# Binder variants against Csm2

The target is the CRISPR system Cms protein Csm2 from Mycobacterium tuberculosis.

Target sequence: MSVIQDDYVKQAEVIRGLPKKKNGFELTTTQLRVLLSLTAQLFDEAQQSANPTLPRQLKEKVQYLRVRFVYQSGREDAVKTFVRNAKLLEALEGIGDSRDGLLRFCRYMEALAAYKKYLDPKDK

Starting minibinder sequence: SEFSGEEEKQMEALFSRRAEAHLAEMKRLLARAENAKTPEERDKALSELKTVGLAVVPYFEFNPDAEKQIKEVLAKAKELAQ

A model of the two together, with the target as the first chain:
């Protein structure tokens, strides 16, 4: 069962509740871009796949993507809080071998980044 | 913890391609709305177009030409919704 709802844009409003500092969020745009970049690397492969079930190689990359999110969470408290509040590890595990599941996760990450930019437009 | 110079270039190229992919999808959604047989079909295509347009925002600065075209598509979508 997918953790990411059909209206993932509304779900991405979780950004609003992230910890704040004087001039924006503790989570930086660059920190979010690291996670978005890792995700986007798989987006093209998922879109080019014709099969609703992910090929084995791509499924393995999705499994490793979860490991990379755990790693980034361990490096910075702001990233850890973001990953937890947006339920990203649960969402990654819930992809299984579903092409549409991976595409939805990628779109959710894009929406999260868009909301961060909207709410914190001057952050670099 | 952040990007090296080479990693940053790779990220920028990737995000530029993502912007192009979103633009292509938005053009397809606009055409679907323009050719819709019912108001419900048109409104659904336009709603999806707005959603994809939101999702492209993190990529804008890495592809200014795509950003310009995306804004043009959004303007056409707004006119169609009137």
């Amino acid at each position: 069962m997918s953790v990411i709802q059909d209206d993932y844009v509304k779900q991405a409003e979780v950004i609003r509740g992230l910890p704040k500092k004087k001039n924006g969020f503790e989570l930086t745009t660059t920190q979010l871009r690291v996670l978005l970049s890792l995700t986007a690397q798989l987006f093209d492969e998922a879109q080019q796949s014709a099969n609703p079930t992910l090929p084995r190689q791509l499924k393995e990359k999705v499994q490793y993507l979860r490991v990379r999110f755990v790693y980034q969470s361990g490096r910075e408290d702001a990233v850890k809080t973001f990953v937890r509040n947006a339920k990203l590890l649960e969402a990654l595990e819930g992809i299984g071998d579903s092409r549409d599941g991976l595409l939805r996760f990628c779109r959710y990450m894009e929406a999260l980044a868009a909301y961060k930019k909207y709410l914190d437009p001057k952050d670099k | 913890s952040e990007f090296s110079g080479e990693e940053e270039k790779q990220m920028e190229a990737l995000f530029s391609r993502r912007a192009e992919a979103h633009l292509a999808e938005m053009k397809r959604l606009l055409a679907r709305a323009e050719n819709a047989k019912t108001p419900e079909e048109r409104d659904k295509a336009l709603s999806e177009l707005k959603t994809v347009g939101l999702a492209v925002v993190p990529y804008f600065e890495f592809n200014p030409d795509a950003e310009k075209q995306i804004k043009e598509v959004l303007a056409k979508a707004k006119e169609l919704a009137q």

All structures and outcomes here come from computed predictions of the interface, not from measurements.

## The faces of the two binder helices

What does R18I/L54M do to the starting binder, the first reference? Predicted affinity falls sharply. Binder R18, on helix 1, lies against target A40 and F43, forms a salt bridge with D44 and hydrogen-bonds to Q47, while binder L54, on helix 2, touches target V9 and A114. The variant cannot be placed reliably. Isoleucine cannot make arginine's polar bonds, a plausible cause, though either substitution could contribute.

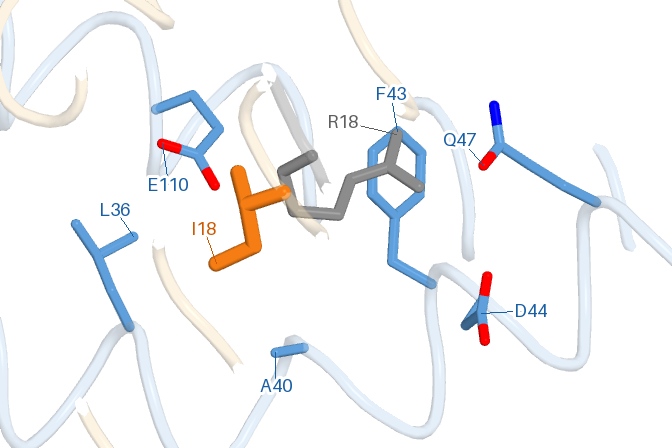
R18I near target F43, D44 and Q47, with the old side chain gray, the new one orange and target residues blue. Throughout, dashed lines are the polar contacts of just the one model drawn; the text goes by what most predictions agree on, which may be fewer bonds.

How does A55D/Y59K fare on helix 2? It is predicted to be strongly deleterious. In the reference, both binder residues touch target E110, and Y59 also hydrogen-bonds to it and leans on target L36. No dependable binding mode emerges. Aspartate may repel E110, and lysine lacks tyrosine's flat packing surface.

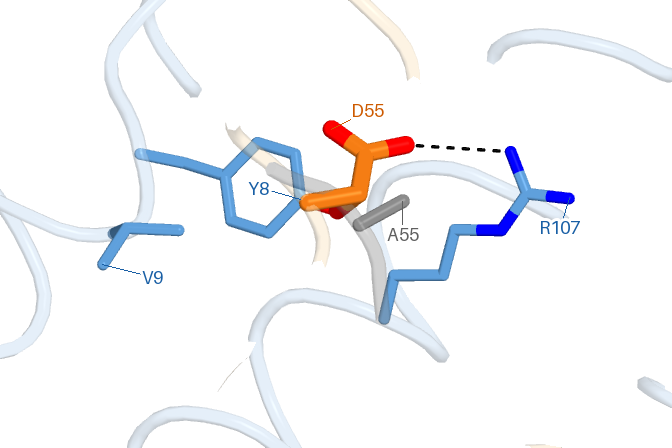
A55D with target Y8, V9 and R107, the old binder laid onto the new pose.

What about F15T/H22Y on helix 1? Predicted affinity is far lower. Binder F15 normally covers target R33, L36 and S37, while binder H22 touches target R107 and hydrogen-bonds to E110. The new arrangement is uncertain, but threonine may be too small for its patch, or tyrosine too bulky for its own.

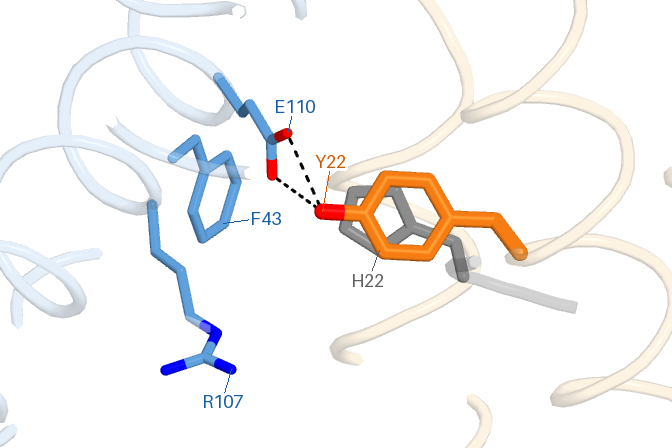
H22Y beside target F43, R107 and E110.

## The N-terminal loop and the helical contacts

Does E2P, in the binder's N-terminal loop, make a difference? It is predicted to be neutral. Proline keeps the contact with target T30 and adds V34, and binder E48 and T51 pick up target S2 and Q5, respectively. These extra contacts bring no evident advantage, so the start remains the reference.

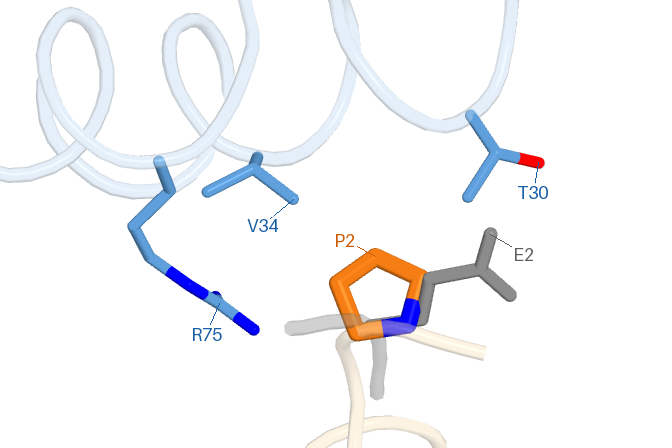
E2P near target T30, V34 and R75.

What happens with L54F on helix 2? Predicted affinity rises, and this variant becomes the reference. Leucine reaches target V9 and A114; phenylalanine keeps both and adds A111 and Y115. The larger ring probably fills this hydrophobic patch more completely. Nearby, binder P58 also comes to rest against target E110.

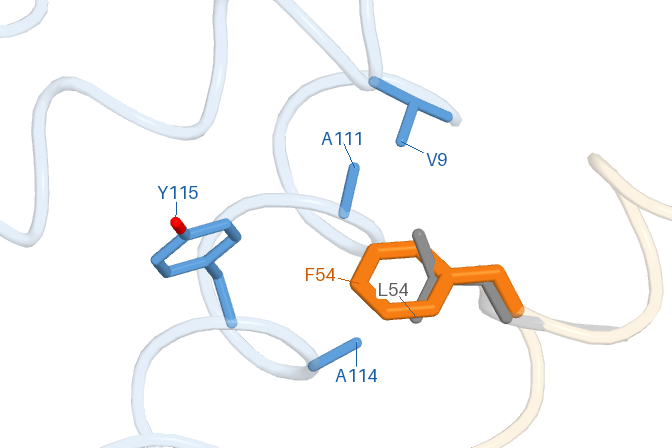
L54F among target V9, A111, A114 and Y115.

With F54 in place, how does R17Y/Y59M compare? The pair is predicted to diminish binding greatly. Binder Y17 still contacts target D44, but a hydrogen bond replaces the salt bridge. Binder M59 stays against target E110 yet loses both the hydrogen bond to it and the contact with L36. Either loss could matter, and this trial cannot separate them.

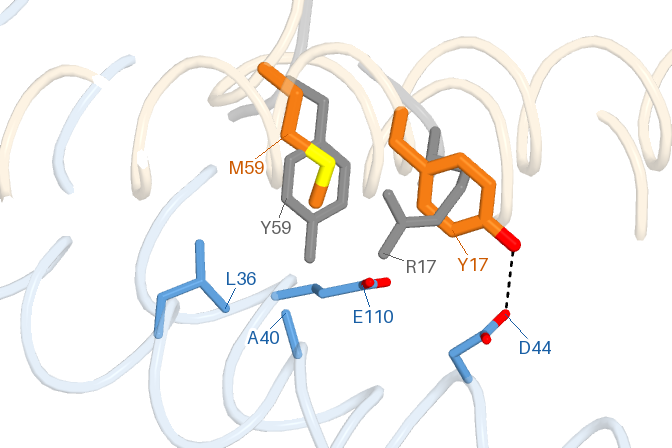
R17Y/Y59M with target L36, A40, D44 and E110.

Does H22N change things on helix 1? Predicted affinity holds steady, and the reference keeps histidine. Binder H22 here hydrogen-bonds to target R107 and E110 and rests against R107, whereas asparagine retains only the bond to R107. The ring appears dispensable, although a new hydrogen bond from binder E25 to target Q47 may compensate.

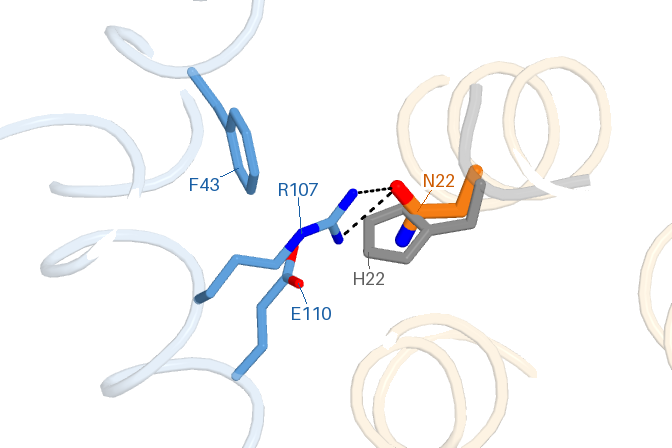
H22N beside target F43, R107 and E110.

And H22Q/T51A, one substitution on each helix? The predicted effect is negligible, so neither is kept. Glutamine preserves the hydrogen bonds to target R107 and E110, while alanine only grazes target Y8, which threonine contacts more fully. Binder E25 loses its salt bridge to target R107 as binder R18 gains one to target E110, perhaps an even trade.

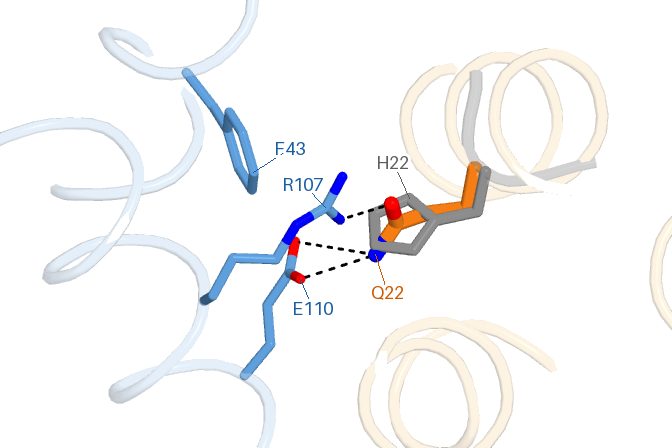
H22Q near target F43, R107 and E110.

How does E2P behave in the reference carrying F54? It is predicted to be neutral here too, and is set aside. Both side chains touch target T30 and V34. Proline removes a negative charge close to target E76, but binder F3 slips away from target T30, possibly offsetting any relief.

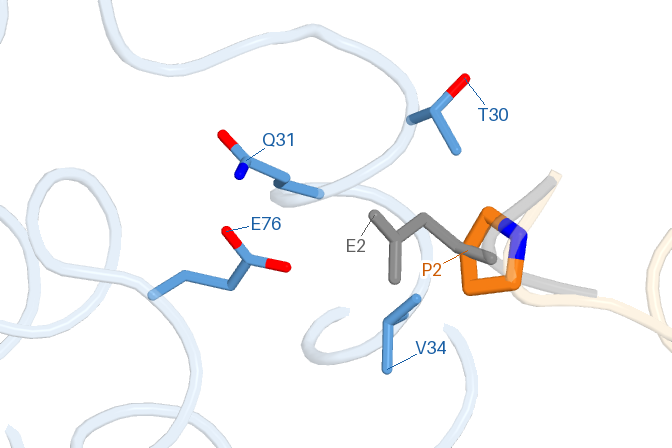
E2P with target T30, Q31, V34 and E76.

## Side chains along helices 1 and 2

What follows from F54T? Predicted affinity falls. Threonine only brushes target V9 and A114 and no longer reaches A111 or Y115. Together with the leucine comparison, this suggests that the patch rewards a large hydrophobic side chain, which a short, partly polar one cannot replace.

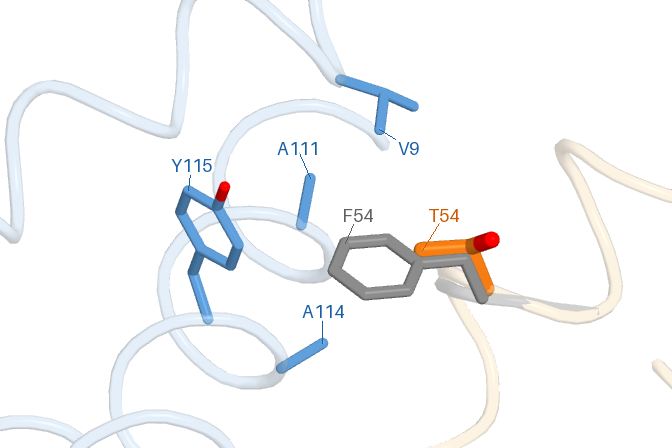
F54T among target V9, A111, A114 and Y115.

Where does R18Y leave the binder? Its predicted affinity is far lower. The reference arginine lies on target F43 while bonding to D44 and Q47, and with tyrosine the complex has no trustworthy geometry. Because this substitution stands alone, it shows that position 18 matters to the prediction, probably through arginine's positive charge and flexible reach.

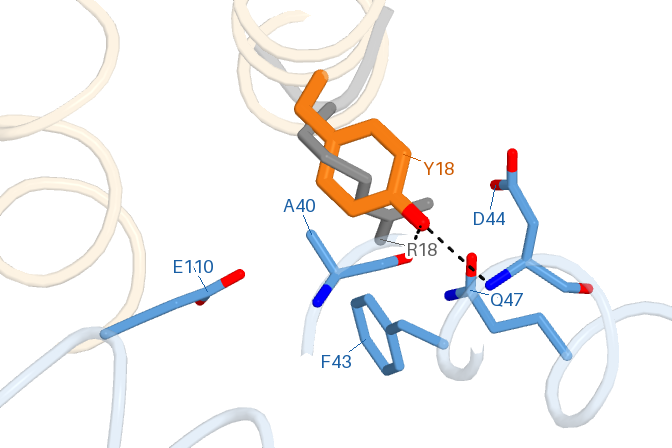
R18Y near target F43, D44 and Q47.

What comes of changing the charges on helix 2 with Y59E/E61R? The predicted effect is strongly negative. The substitutions remove binder Y59 from target L36 and E110 and break the salt bridge from binder E61 to target R33. The new contacts cannot be read reliably, but repulsion is a reasonable inference: in the old arrangement, glutamate would face E110 and arginine would face R33.

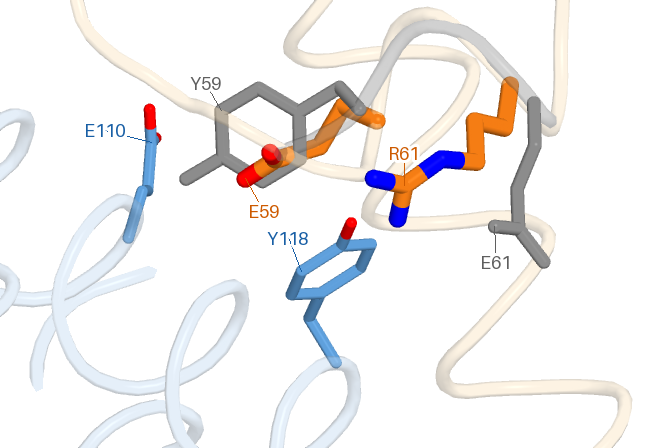
Y59E/E61R with target E110 and Y118, the old binder laid onto the new pose.

How does the combination H22N/T51A fare? It is predicted to boost binding slightly and becomes the reference. Binder N22 keeps a hydrogen bond to target R107, binder A51 skims target Y8 and V9, and binder E25 loses its salt bridge. These thinner contacts do not explain the gain. Each substitution has appeared in a neutral trial, so neither earns the credit alone.

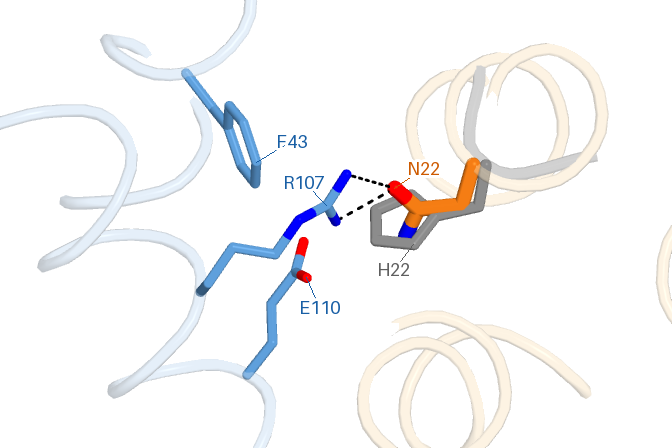
H22N with target F43, R107 and E110.

What does M11Q/L14A do near the beginning of helix 1? Predicted affinity is lower than that of the new reference. Binder L14 spans target S37, A40 and Q41, whereas alanine scarcely reaches A40. Binder position 11 shifts from target R33 to S37, and the loop loses touch with target T30. Reduced nonpolar coverage is a likely cause, with either substitution potentially responsible.

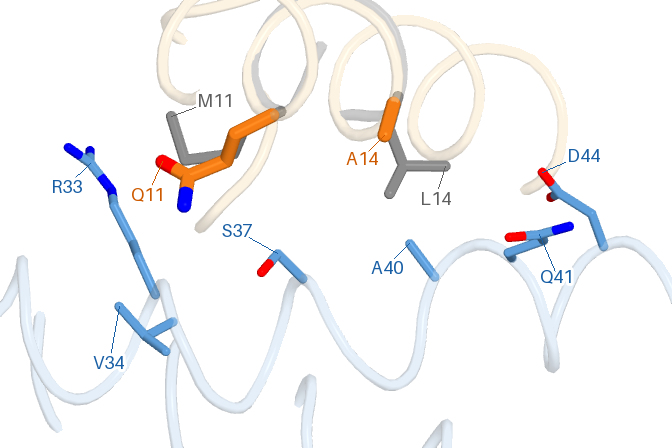
M11Q/L14A along target R33, S37, A40 and Q41.

How about F54A/Y59K on helix 2? Predicted affinity drops steeply. One aromatic ring is withdrawn from target V9, A114 and Y115, the other from L36 and E110, and the model finds no convincing placement. The result fits the earlier cost of shrinking binder position 54, though lysine at 59 may contribute as well.

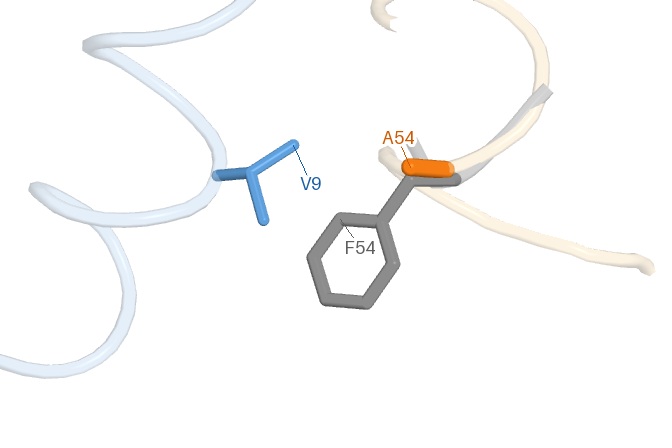
F54A with target V9, the old binder laid onto the new pose.

What is the effect of R18G/V52L? It is predicted to be severely deleterious. Glycine removes the side chain that engages target A40, F43, D44 and Q47, while leucine enlarges a helix 2 residue lying against target R107. The resulting pose is unreliable. Losing arginine fits the other trials at position 18, and glycine can also loosen a helix, but a role for V52L cannot be excluded.

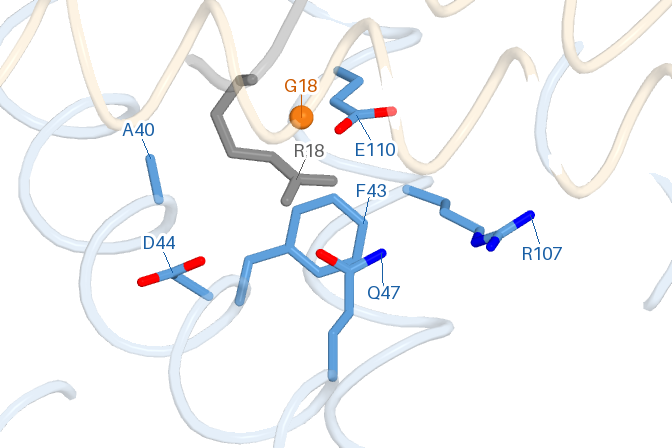
R18G near target A40, F43, D44 and Q47.

## The loop and the region around target R107

What does E2P/V56S bring? The predicted effect is positive, and both substitutions enter the reference. Proline keeps target T30 and V34 in contact without placing a like charge near E76. Binder position 56, on helix 2, has no lasting target contact before or after, but its neighbours V57 and P58 gain contacts with target A114 and L36, respectively. Since E2P alone is neutral in earlier references, serine may act indirectly, though no trial isolates it. The gain comes despite binder R17 losing its salt bridge to target D44.

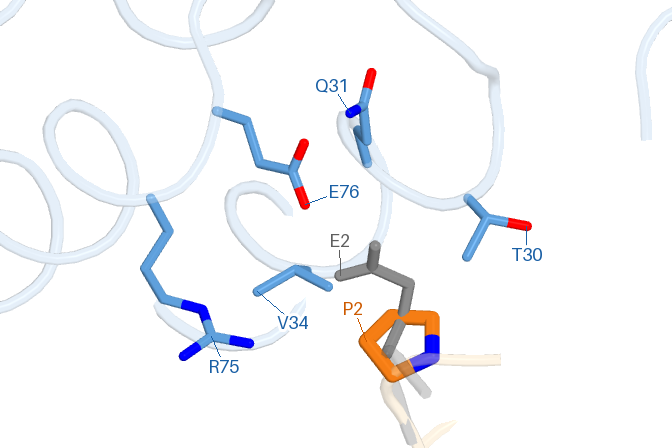
E2P beside target T30, V34 and E76.

Does E25N on helix 1 shift the balance? Predicted affinity is essentially unchanged, and glutamate stays. By now binder E25 makes only glancing contact with target Q47 and R107, and asparagine likewise just grazes R107, so there seems little to lose. New bonds from binder N22 to target E110 and binder E61 to target K117 yield no clear benefit.

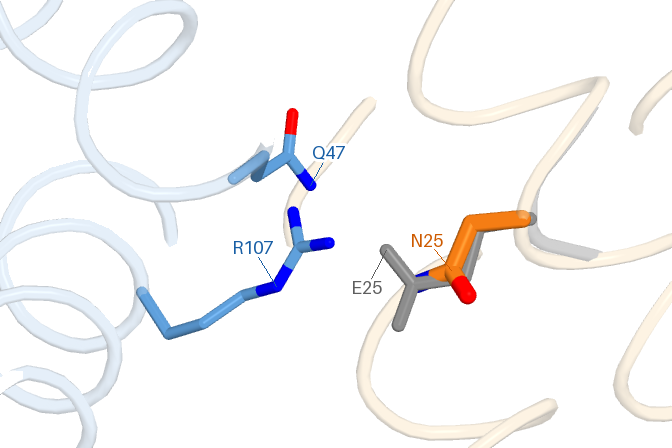
E25N near target Q47 and R107.

And what of A55I on helix 2? It is predicted to be neutral and is not carried forward. Alanine touches only target E110, while isoleucine also reaches Y8, R107 and A111. However, binder V52, V57 and P58 lose contacts with target R107, A114 and L36, respectively. The added bulk may simply redistribute the packing.

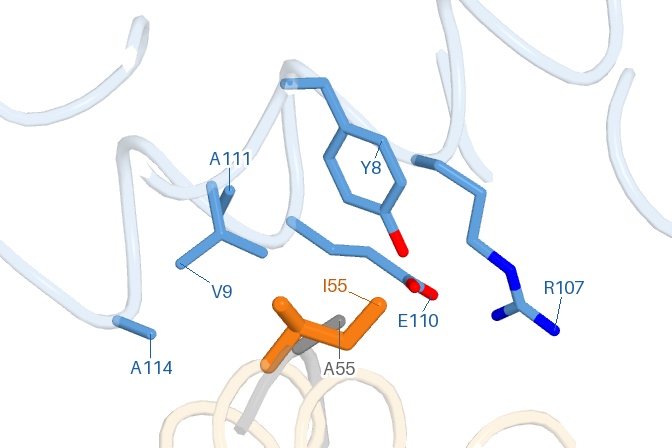
A55I among target Y8, R107, E110 and A111.

## The interface as a whole

The best design in the series carries E2P/H22N/T51A/L54F/V56S. Its predicted affinity is far higher than that of the start, and its interface is modelled with confidence.

Its sequence: SPFSGEEEKQMEALFSRRAEANLAEMKRLLARAENAKTPEERDKALSELKAVGFASVPYFEFNPDAEKQIKEVLAKAKELAQ

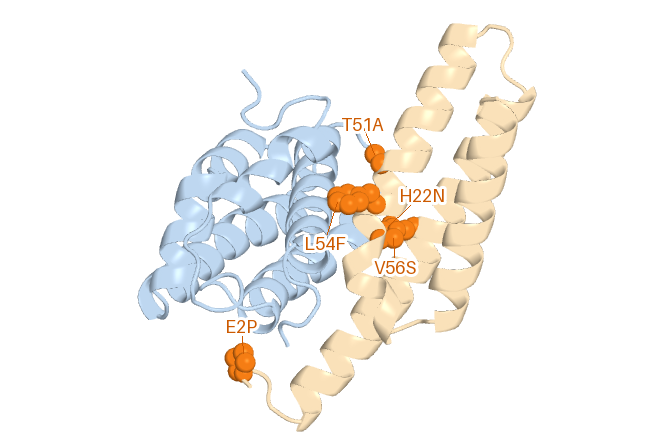
The whole complex, with the target pale blue, the binder pale orange and side chains that differ from the start as orange spheres.

On binder helix 1, the predictions favor arginine at 18, where it can lie across target A40 and F43 and bond to D44, Q47 and E110. They support keeping hydrophobic M11, L14 and F15 along the target stretch from R33 to Q41, although these are changed only in paired substitutions. Position 22 accepts histidine, asparagine or glutamine, each able to hydrogen-bond to target R107.

On helix 2, they favor a large hydrophobic ring at 54, against target V9, A114 and Y115. Paired substitutions also support tyrosine at 59, facing target L36 and E110, and an acidic residue at 61, facing target R33. Proline at 2 with serine at 56 is favored as a combination, while positions 25, 51 and 55 tolerate some variation.

The predictions argue against replacing binder R18 or Y59, shrinking the hydrophobic anchors, or placing like charges opposite target E110 and R33. They also give no reason to add bulk where new contacts come at the expense of neighbouring ones.